# Designing a minibinder against a bacterial DUF2493 protein

The target is a bacterial DUF2493 domain-containing protein, and the starting design is a minibinder of 64 residues. All structures and outcomes here are computed predictions, and none has been tested by experiment.

Target sequence: MMHIIIAGSRNFNDYSVVEKEMMNYIGKFIGKLEIEIISGGATGVDALGERFAREHNLPLRIVPADWKTYGRSAGPRRNEQMARMAGTLVAFWDGKSRGTKNMIKMAWKHGLIVKVVNV

Starting binder: EGMTEEEFLEFAREAYEELKKRYPNATARLERFPDGNLKFIILKRDDETGKLTLRFELDYRKDR

In silico complex, binder last:
């Protein structure tokens, strides 16, 4: 099974970009391999990744940050949790979001295949 | 708005420096396309098996 994190900027909401890039990247495997989408549950790209999973009938796992327990460290902890369960990250990043940069760095640390698209 | 070309190249350099720490034999290339798009790729293969152990791809879309 392929476990793919879709992550990125919280204020990016253009689904057509996510649909196009994800179909270019994995469209040939849909229906042929088991693919699970992993989302951090945030606004923006996370929500678009969840929509992509829903519209293509792919399994979806949402890994929310525990802000009440961990405060400011909740985001990075959730990002590392996702990196530990996945093999691939596709990030839609404006070059500025620190959370998305952290997700990319966690993916590097855990040996994921990483694709970053500027948005 | 996304990254400028300068911001893209700066992050590509940062990515290469970071990944070289973990993968000293990683190689990098920059592909420039006629439409102004860029692609920066860092790769590492295992010297004994040839298997891909690292792939980082950073895509710059000029018209975004």
């Amino acid at each position: 099974m392929m476990h793919i994190i879709i992550a990125g900027s919280r204020n990016f909401n253009d689904y057509s970009v996510v649909e196009k890039e994800m179909m270019n990247y994995i469209g040939k495997f849909i229906g042929k391999l088991e693919i699970e989408i992993i989302s951090g549950g945030a606004t923006g790209v996370d929500a678009l990744g969840e929509r992509f999973a829903r519209e293509h009938n792919l399994p979806l796992r949402i890994v929310p940050a525990d802000w009440k327990t961990y405060g400011r460290s909740a985001g990075p902890r959730r990002n590392e949790q996702m990196a530990r369960m996945a093999g691939t990250l596709v990030a839609f990043w404006d070059g500025k979001s620190r959370g998305t940069k952290n997700m990319i760095k966690m993916a590097w640390k855990h040996g994921l295949i990483v694709k970053v698209v500027n948005v | 708005e996304g990254m400028t070309e300068e911001e893209f190249l700066e992050f590509a350099r940062e990515a290469y420096e970071e990944l070289k720490k973990r993968y000293p034999n990683a190689t990098a290339r920059l592909e420039r396309f006629p439409d102004g798009n860029l692609k920066f790729i860092i790769l590492k293969r295992d010297d004994e098996t040839g298997k891909l152990t690292l792939r980082f791809e950073l895509d710059y879309r000029k018209d975004r």

The binder's third strand pairs with a target strand, with backbone hydrogen bonds running from binder Arg55, Glu57 and Asp59 to target Val114, Val116 and Asn118. Alongside, the binder's first helix lies against a target helix bearing Trp108 and several lysines. The binder's N-terminal loop reaches target Gly95, Asn118 and Val119.

Each round makes one substitution in the parent, meaning the best binder so far.

## Round 1: Phe56Tyr

From what the model says, Phe56Tyr likely diminishes binding greatly. In the parent, this strand residue rests against target Trp108, Val114 and Val116, but the variant cannot be placed reliably. Tyrosine adds only a hydroxyl, so we infer that this nonpolar patch lacks either room or a hydrogen-bonding partner for it.

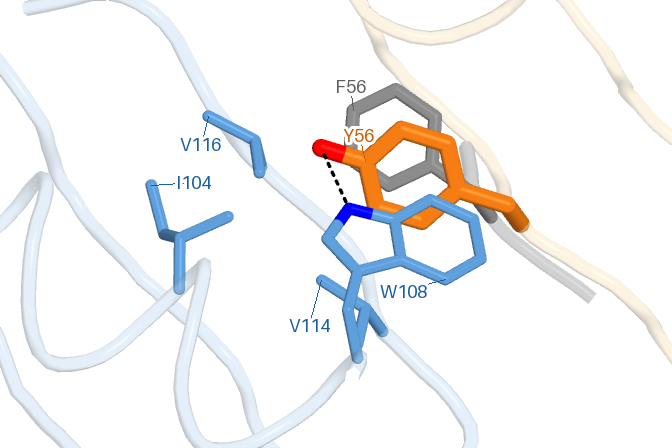
Phe56Tyr, with the old side chain in gray, the new one in orange, and target Ile104, Trp108, Val114 and Val116 in blue. Throughout, dashed lines are the polar contacts of just the one model drawn; the discussion ignores those that don't recur across predictions.

## Round 2: Phe11Tyr

Assuming the binder acquires Phe11Tyr, the complex is predicted to be less stable. Phe11 projects from the binder's first helix onto target Trp93 and Trp108. The variant's position is uncertain, but burying a polar hydroxyl among these rings could cost hydrogen bonds to water without replacing them.

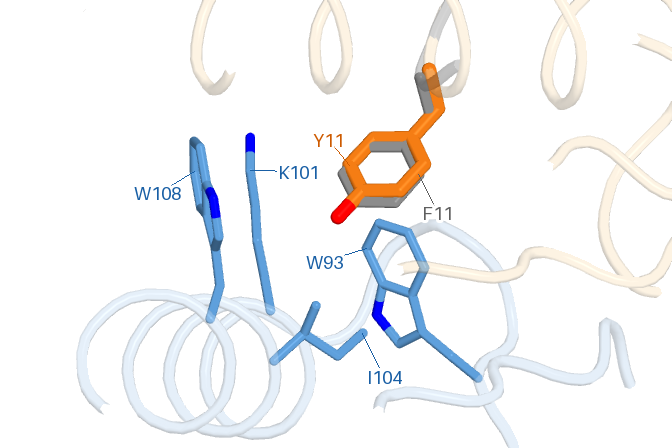
Phe11Tyr beside target Trp93, Lys101, Ile104 and Trp108.

## Round 3: Met3Leu

Met3Leu yields a binder expected to grip the target far less firmly than the parent. Met3, in the binder's N-terminal loop, lies against target Gly95 and Asn118, and no dependable complex emerges with leucine. Both residues are hydrophobic, which suggests that methionine's reach and unbranched shape matter here.

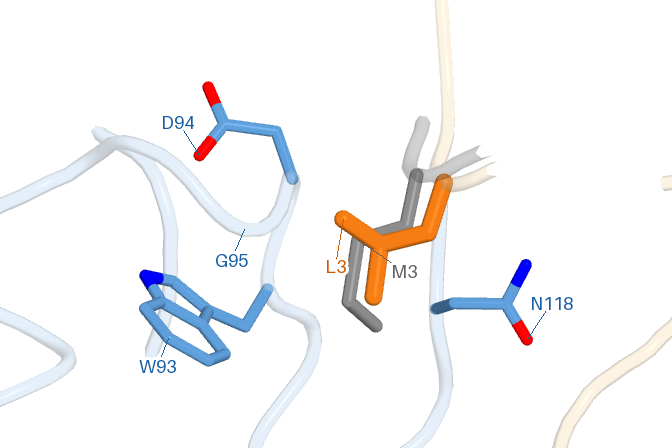
Met3Leu near target Trp93, Asp94, Gly95 and Asn118.

## Round 4: Gly2Thr

As long as Gly2Thr is included, the binder is predicted to underperform the parent. The loop glycine shares a backbone hydrogen bond with target Val119, while the variant's contacts are unresolved. Threonine branches close to the backbone and may restrict the shapes this loop can take.

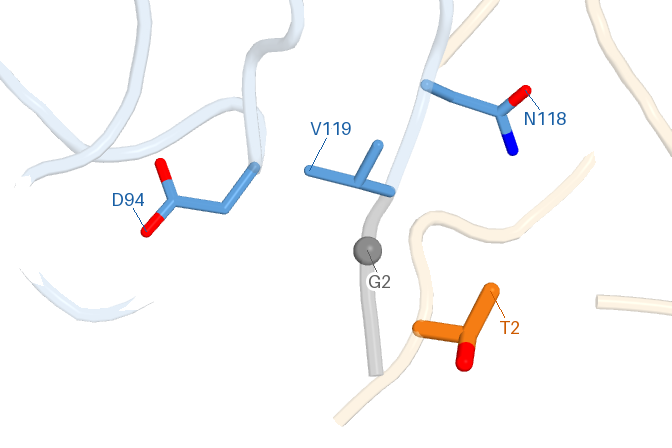
Gly2Thr with target Asp94, Asn118 and Val119.

## Round 5: Phe56Glu

The Phe56Glu variant shows much poorer predicted binding, and the model settles on no convincing arrangement. A carboxylate replaces the ring that covers target Trp108, Val114 and Val116. The cost is probably twofold: hydrophobic packing is lost, and a charge faces a surface that cannot compensate for it.

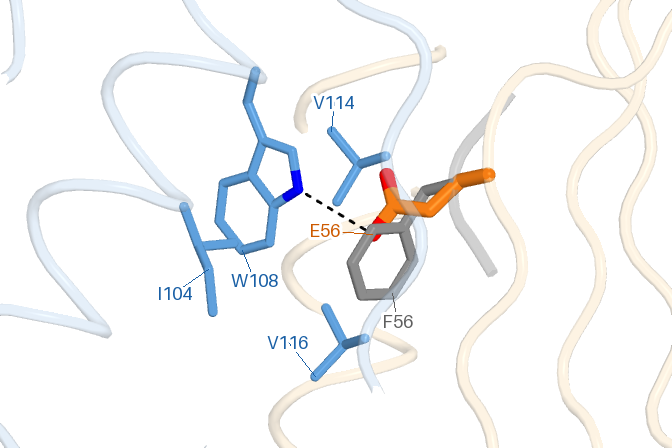
Phe56Glu facing target Ile104, Trp108, Val114 and Val116.

## Round 6: Glu14Ala

Here is the call for Glu14Ala: predicted binding is down. From the binder's first helix, Glu14 forms salt bridges with target Lys101 and Lys105. We have no trustworthy structure for the variant, but alanine cannot pair with either lysine, and that loss plausibly outweighs its liking for helices.

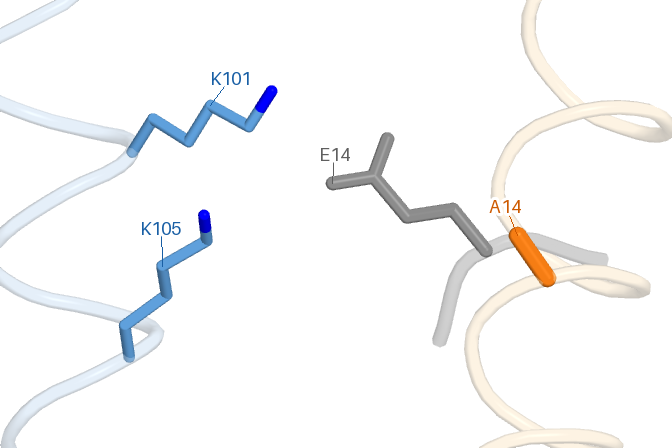
Glu14Ala opposite target Lys101 and Lys105.

## Round 7: Phe11Met

According to the model, Phe11Met likely weakens binding sharply. The ring that meets target Trp93 and Trp108 becomes a flexible chain, and the binding geometry becomes uncertain. Since tyrosine does less harm at this position, the site seems to value a flat aromatic surface beyond hydrophobicity alone.

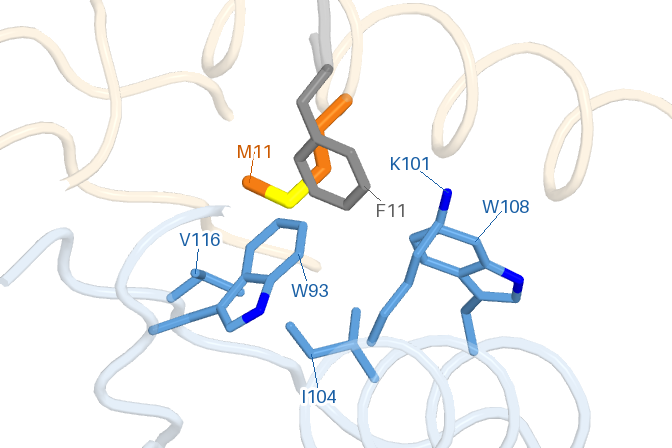
Phe11Met among target Trp93, Lys101, Ile104, Trp108 and Val116.

## Round 8: Arg22Gly

If the binder acquires Arg22Gly, the modelled complex will be much less stable. Arg22, in the first helix, leans on target Lys109, and the variant has no well-defined placement. Glycine removes the side chain and also tends to loosen helices, so either effect could contribute. The starting design is still the parent.

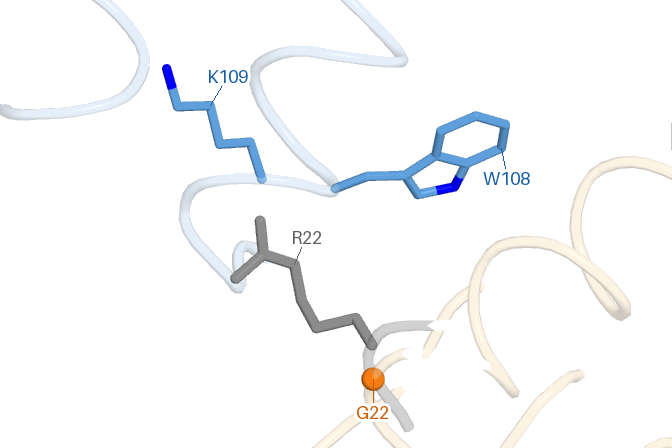
Arg22Gly next to target Trp108 and Lys109.

## Round 9: Tyr60Ile

Tyr60Ile yields a binder predicted to grip the target far more firmly. The tyrosine, on the third strand, only grazes target Asn118, whereas isoleucine settles against it. Elsewhere, binder Met3 gains contact with target Trp93 and binder Arg55 gains a hydrogen bond to the backbone of target Gly111, while binder Arg64 leaves target Val119.

Isoleucine's branching suits a β-strand, so it may help seat the whole binding edge as well as improve the local fit. This variant becomes the parent.

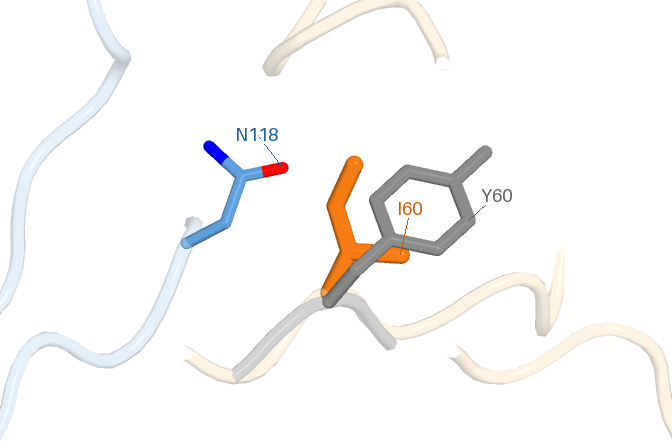
Tyr60Ile beside target Asn118.

## Round 10: Phe56Leu

With Phe56Leu included, the binder is expected to fall far short of the parent. Leucine still touches target Val114 but loses the ring's contacts with target Trp108 and Val116. A smaller hydrophobic residue apparently cannot span the patch between the target's strand and helix.

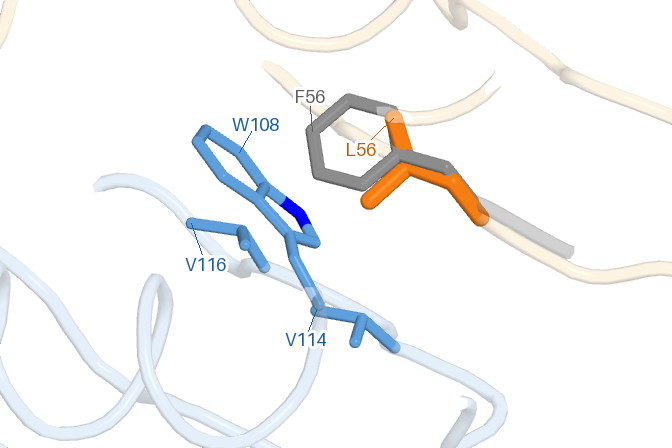
Phe56Leu with target Trp108, Val114 and Val116.

## Round 11: Gly2Ser

The Gly2Ser variant shows essentially unchanged predicted binding. In the current parent, Gly2 merely brushes target Asp94, Asn118 and Val119. Serine brushes only Asn118, and binder Met3 loses contact with target Trp93 at no evident net cost.

A small side chain may fit more easily than threonine, although the two substitutions are made in different parents. The parent keeps its glycine.

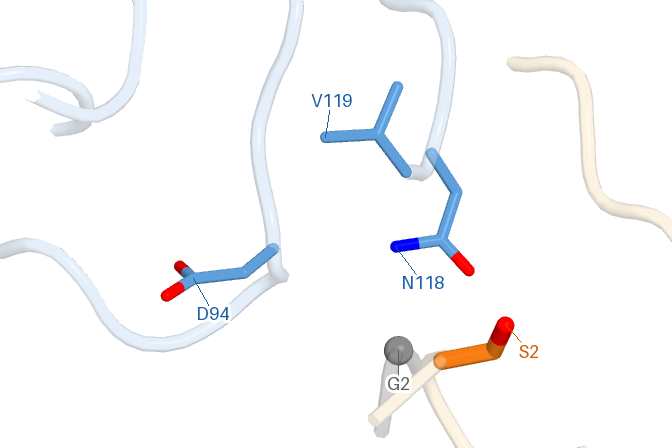
Gly2Ser near target Asp94, Asn118 and Val119.

## Round 12: Leu19Phe

For Leu19Phe, the computed call is that binding is down. Both the old and the new side chain reach from the first helix to target Trp108, so the contacts do not explain the decline. Offering a tryptophan another aromatic neighbor does not automatically help.

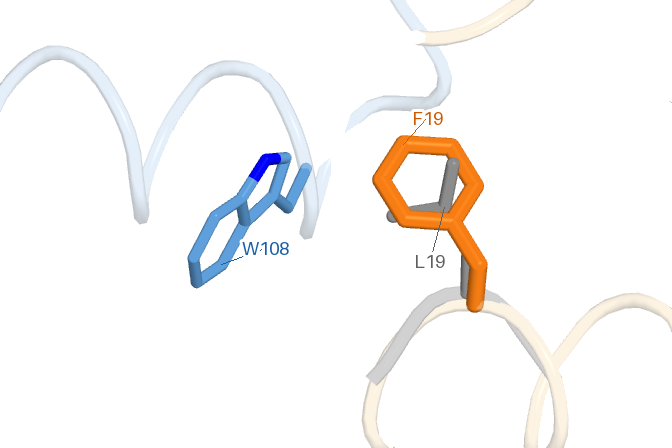
Leu19Phe beside target Trp108.

## Round 13: Met3Gln

From what the model says, Met3Gln likely diminishes binding. The parent's Met3 nestles against target Trp93, Gly95 and Asn118, and its backbone hydrogen-bonds to that asparagine. Glutamine makes no lasting target contact, and binder Phe8 takes up packing against the same residues. As glutamine is similar in length, its polarity is the likely drawback.

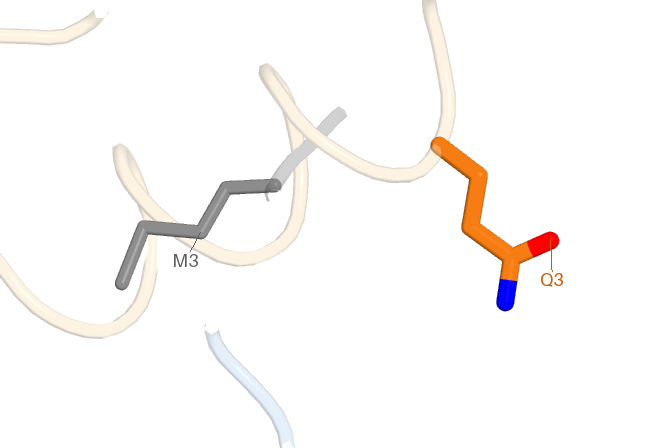
Met3Gln, with the old binder laid onto the new pose and no target residue close enough to be drawn.

## Round 14: Arg55Leu

Assuming the binder takes on Arg55Leu, the complex is expected to be less stable. Leucine preserves the strand's backbone pairing with target Val114 but loses arginine's hydrogen bond to the backbone of target Gly111. We infer that this side-chain bond is a useful addition to the strand pairing.

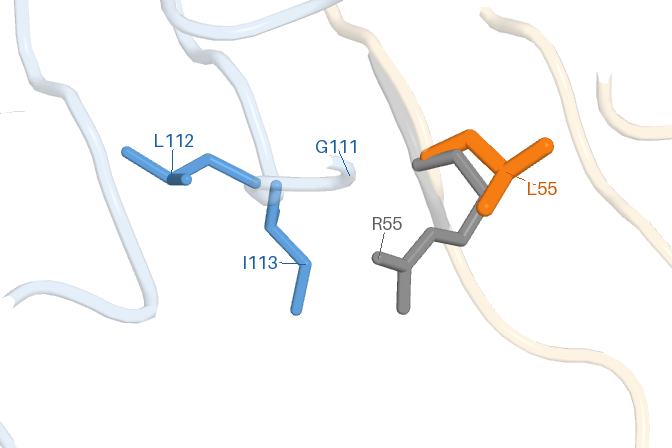
Arg55Leu near target Gly111, Leu112 and Ile113.

## Round 15: Leu58Met

Leu58Met gives a binder that, in the model, holds the target much more firmly than the parent. Either side chain sits on target Val116 from the third strand, and the contact changes lie elsewhere. Binder Arg64 gains a salt bridge with target Glu21, packing against target Val117 and a hydrogen bond to the backbone of target Asn118. Binder Asp59 loses its backbone bond with that asparagine.

Methionine's flexibility may let the strand settle so that the binder's C-terminus engages, which would make the benefit partly indirect. The new parent carries both Tyr60Ile and Leu58Met.

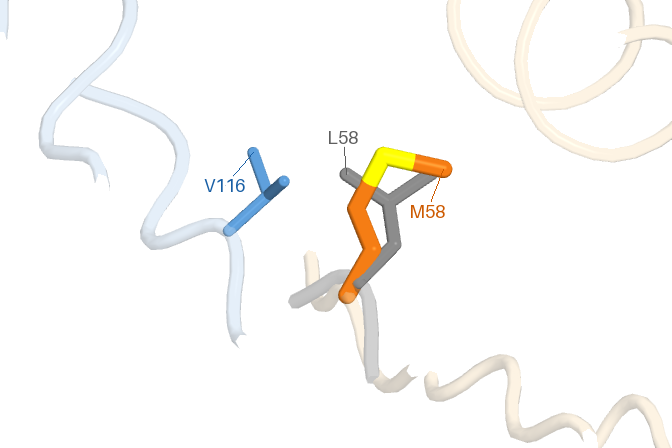
Leu58Met beside target Val116.

## Round 16: Met3Glu

As long as Met3Glu is present, the binder is predicted to trail the parent by a wide margin. Glutamate keeps contact with target Gly95 but loses target Trp93 and Asn118, including the hydrogen bond. Binder Phe8 again moves against this patch.

The disturbance spreads: binder Glu14 loses its salt bridge with target Lys101, and binder Leu19 and Glu57 lose their packing against target Trp108 and Lys115, respectively. A charge seems poorly suited to the niche that methionine fills, and the parent is retained.

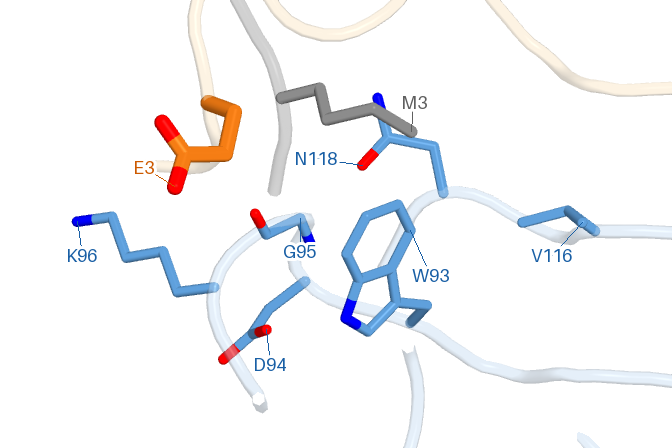
Met3Glu with target Trp93, Asp94, Gly95, Lys96, Val116 and Asn118.

## The resulting design

The best design overall combines Leu58Met and Tyr60Ile. It is predicted to bind far better than the starting design, and its interface is modelled with confidence.

Final binder: EGMTEEEFLEFAREAYEELKKRYPNATARLERFPDGNLKFIILKRDDETGKLTLRFEMDIRKDR

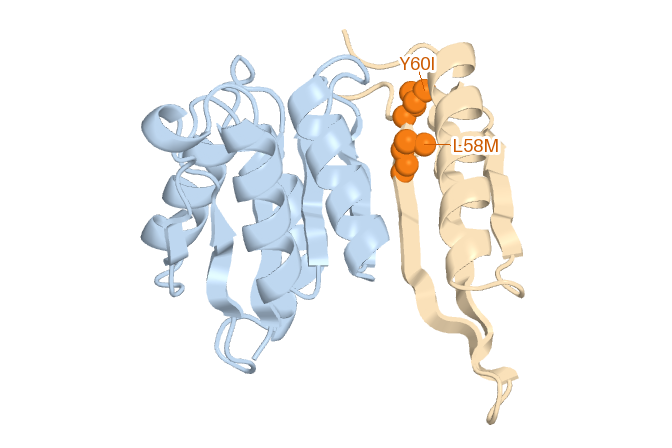
The whole final complex, with the target in pale blue, the binder in pale orange and the side chains from Leu58Met and Tyr60Ile as orange spheres.

## What this target wants from a binder

The predictions favor a binder strand paired with the target's at Val114 and Val116, beside a hydrophobic cluster around target Trp108. In that cluster, phenylalanine beats every alternative tried at binder positions 11 and 56, and leucine beats phenylalanine at 19. Binder position 3 prefers methionine, which reaches target Trp93, Gly95 and Asn118. The gains come from the paired strand, with methionine at 58 and isoleucine at 60, and each is accompanied by new contacts elsewhere.

Around this core, the predictions favor long, charged side chains: binder Glu14 for target Lys101 and Lys105, and binder Arg22 and Arg55 for the target backbone at Lys109 and Gly111, respectively. They argue against removing these polar groups, against replacing or hydroxylating either core ring, and against leucine, glutamine or glutamate at binder position 3. At binder position 2, glycine or serine appears acceptable, while threonine is better avoided.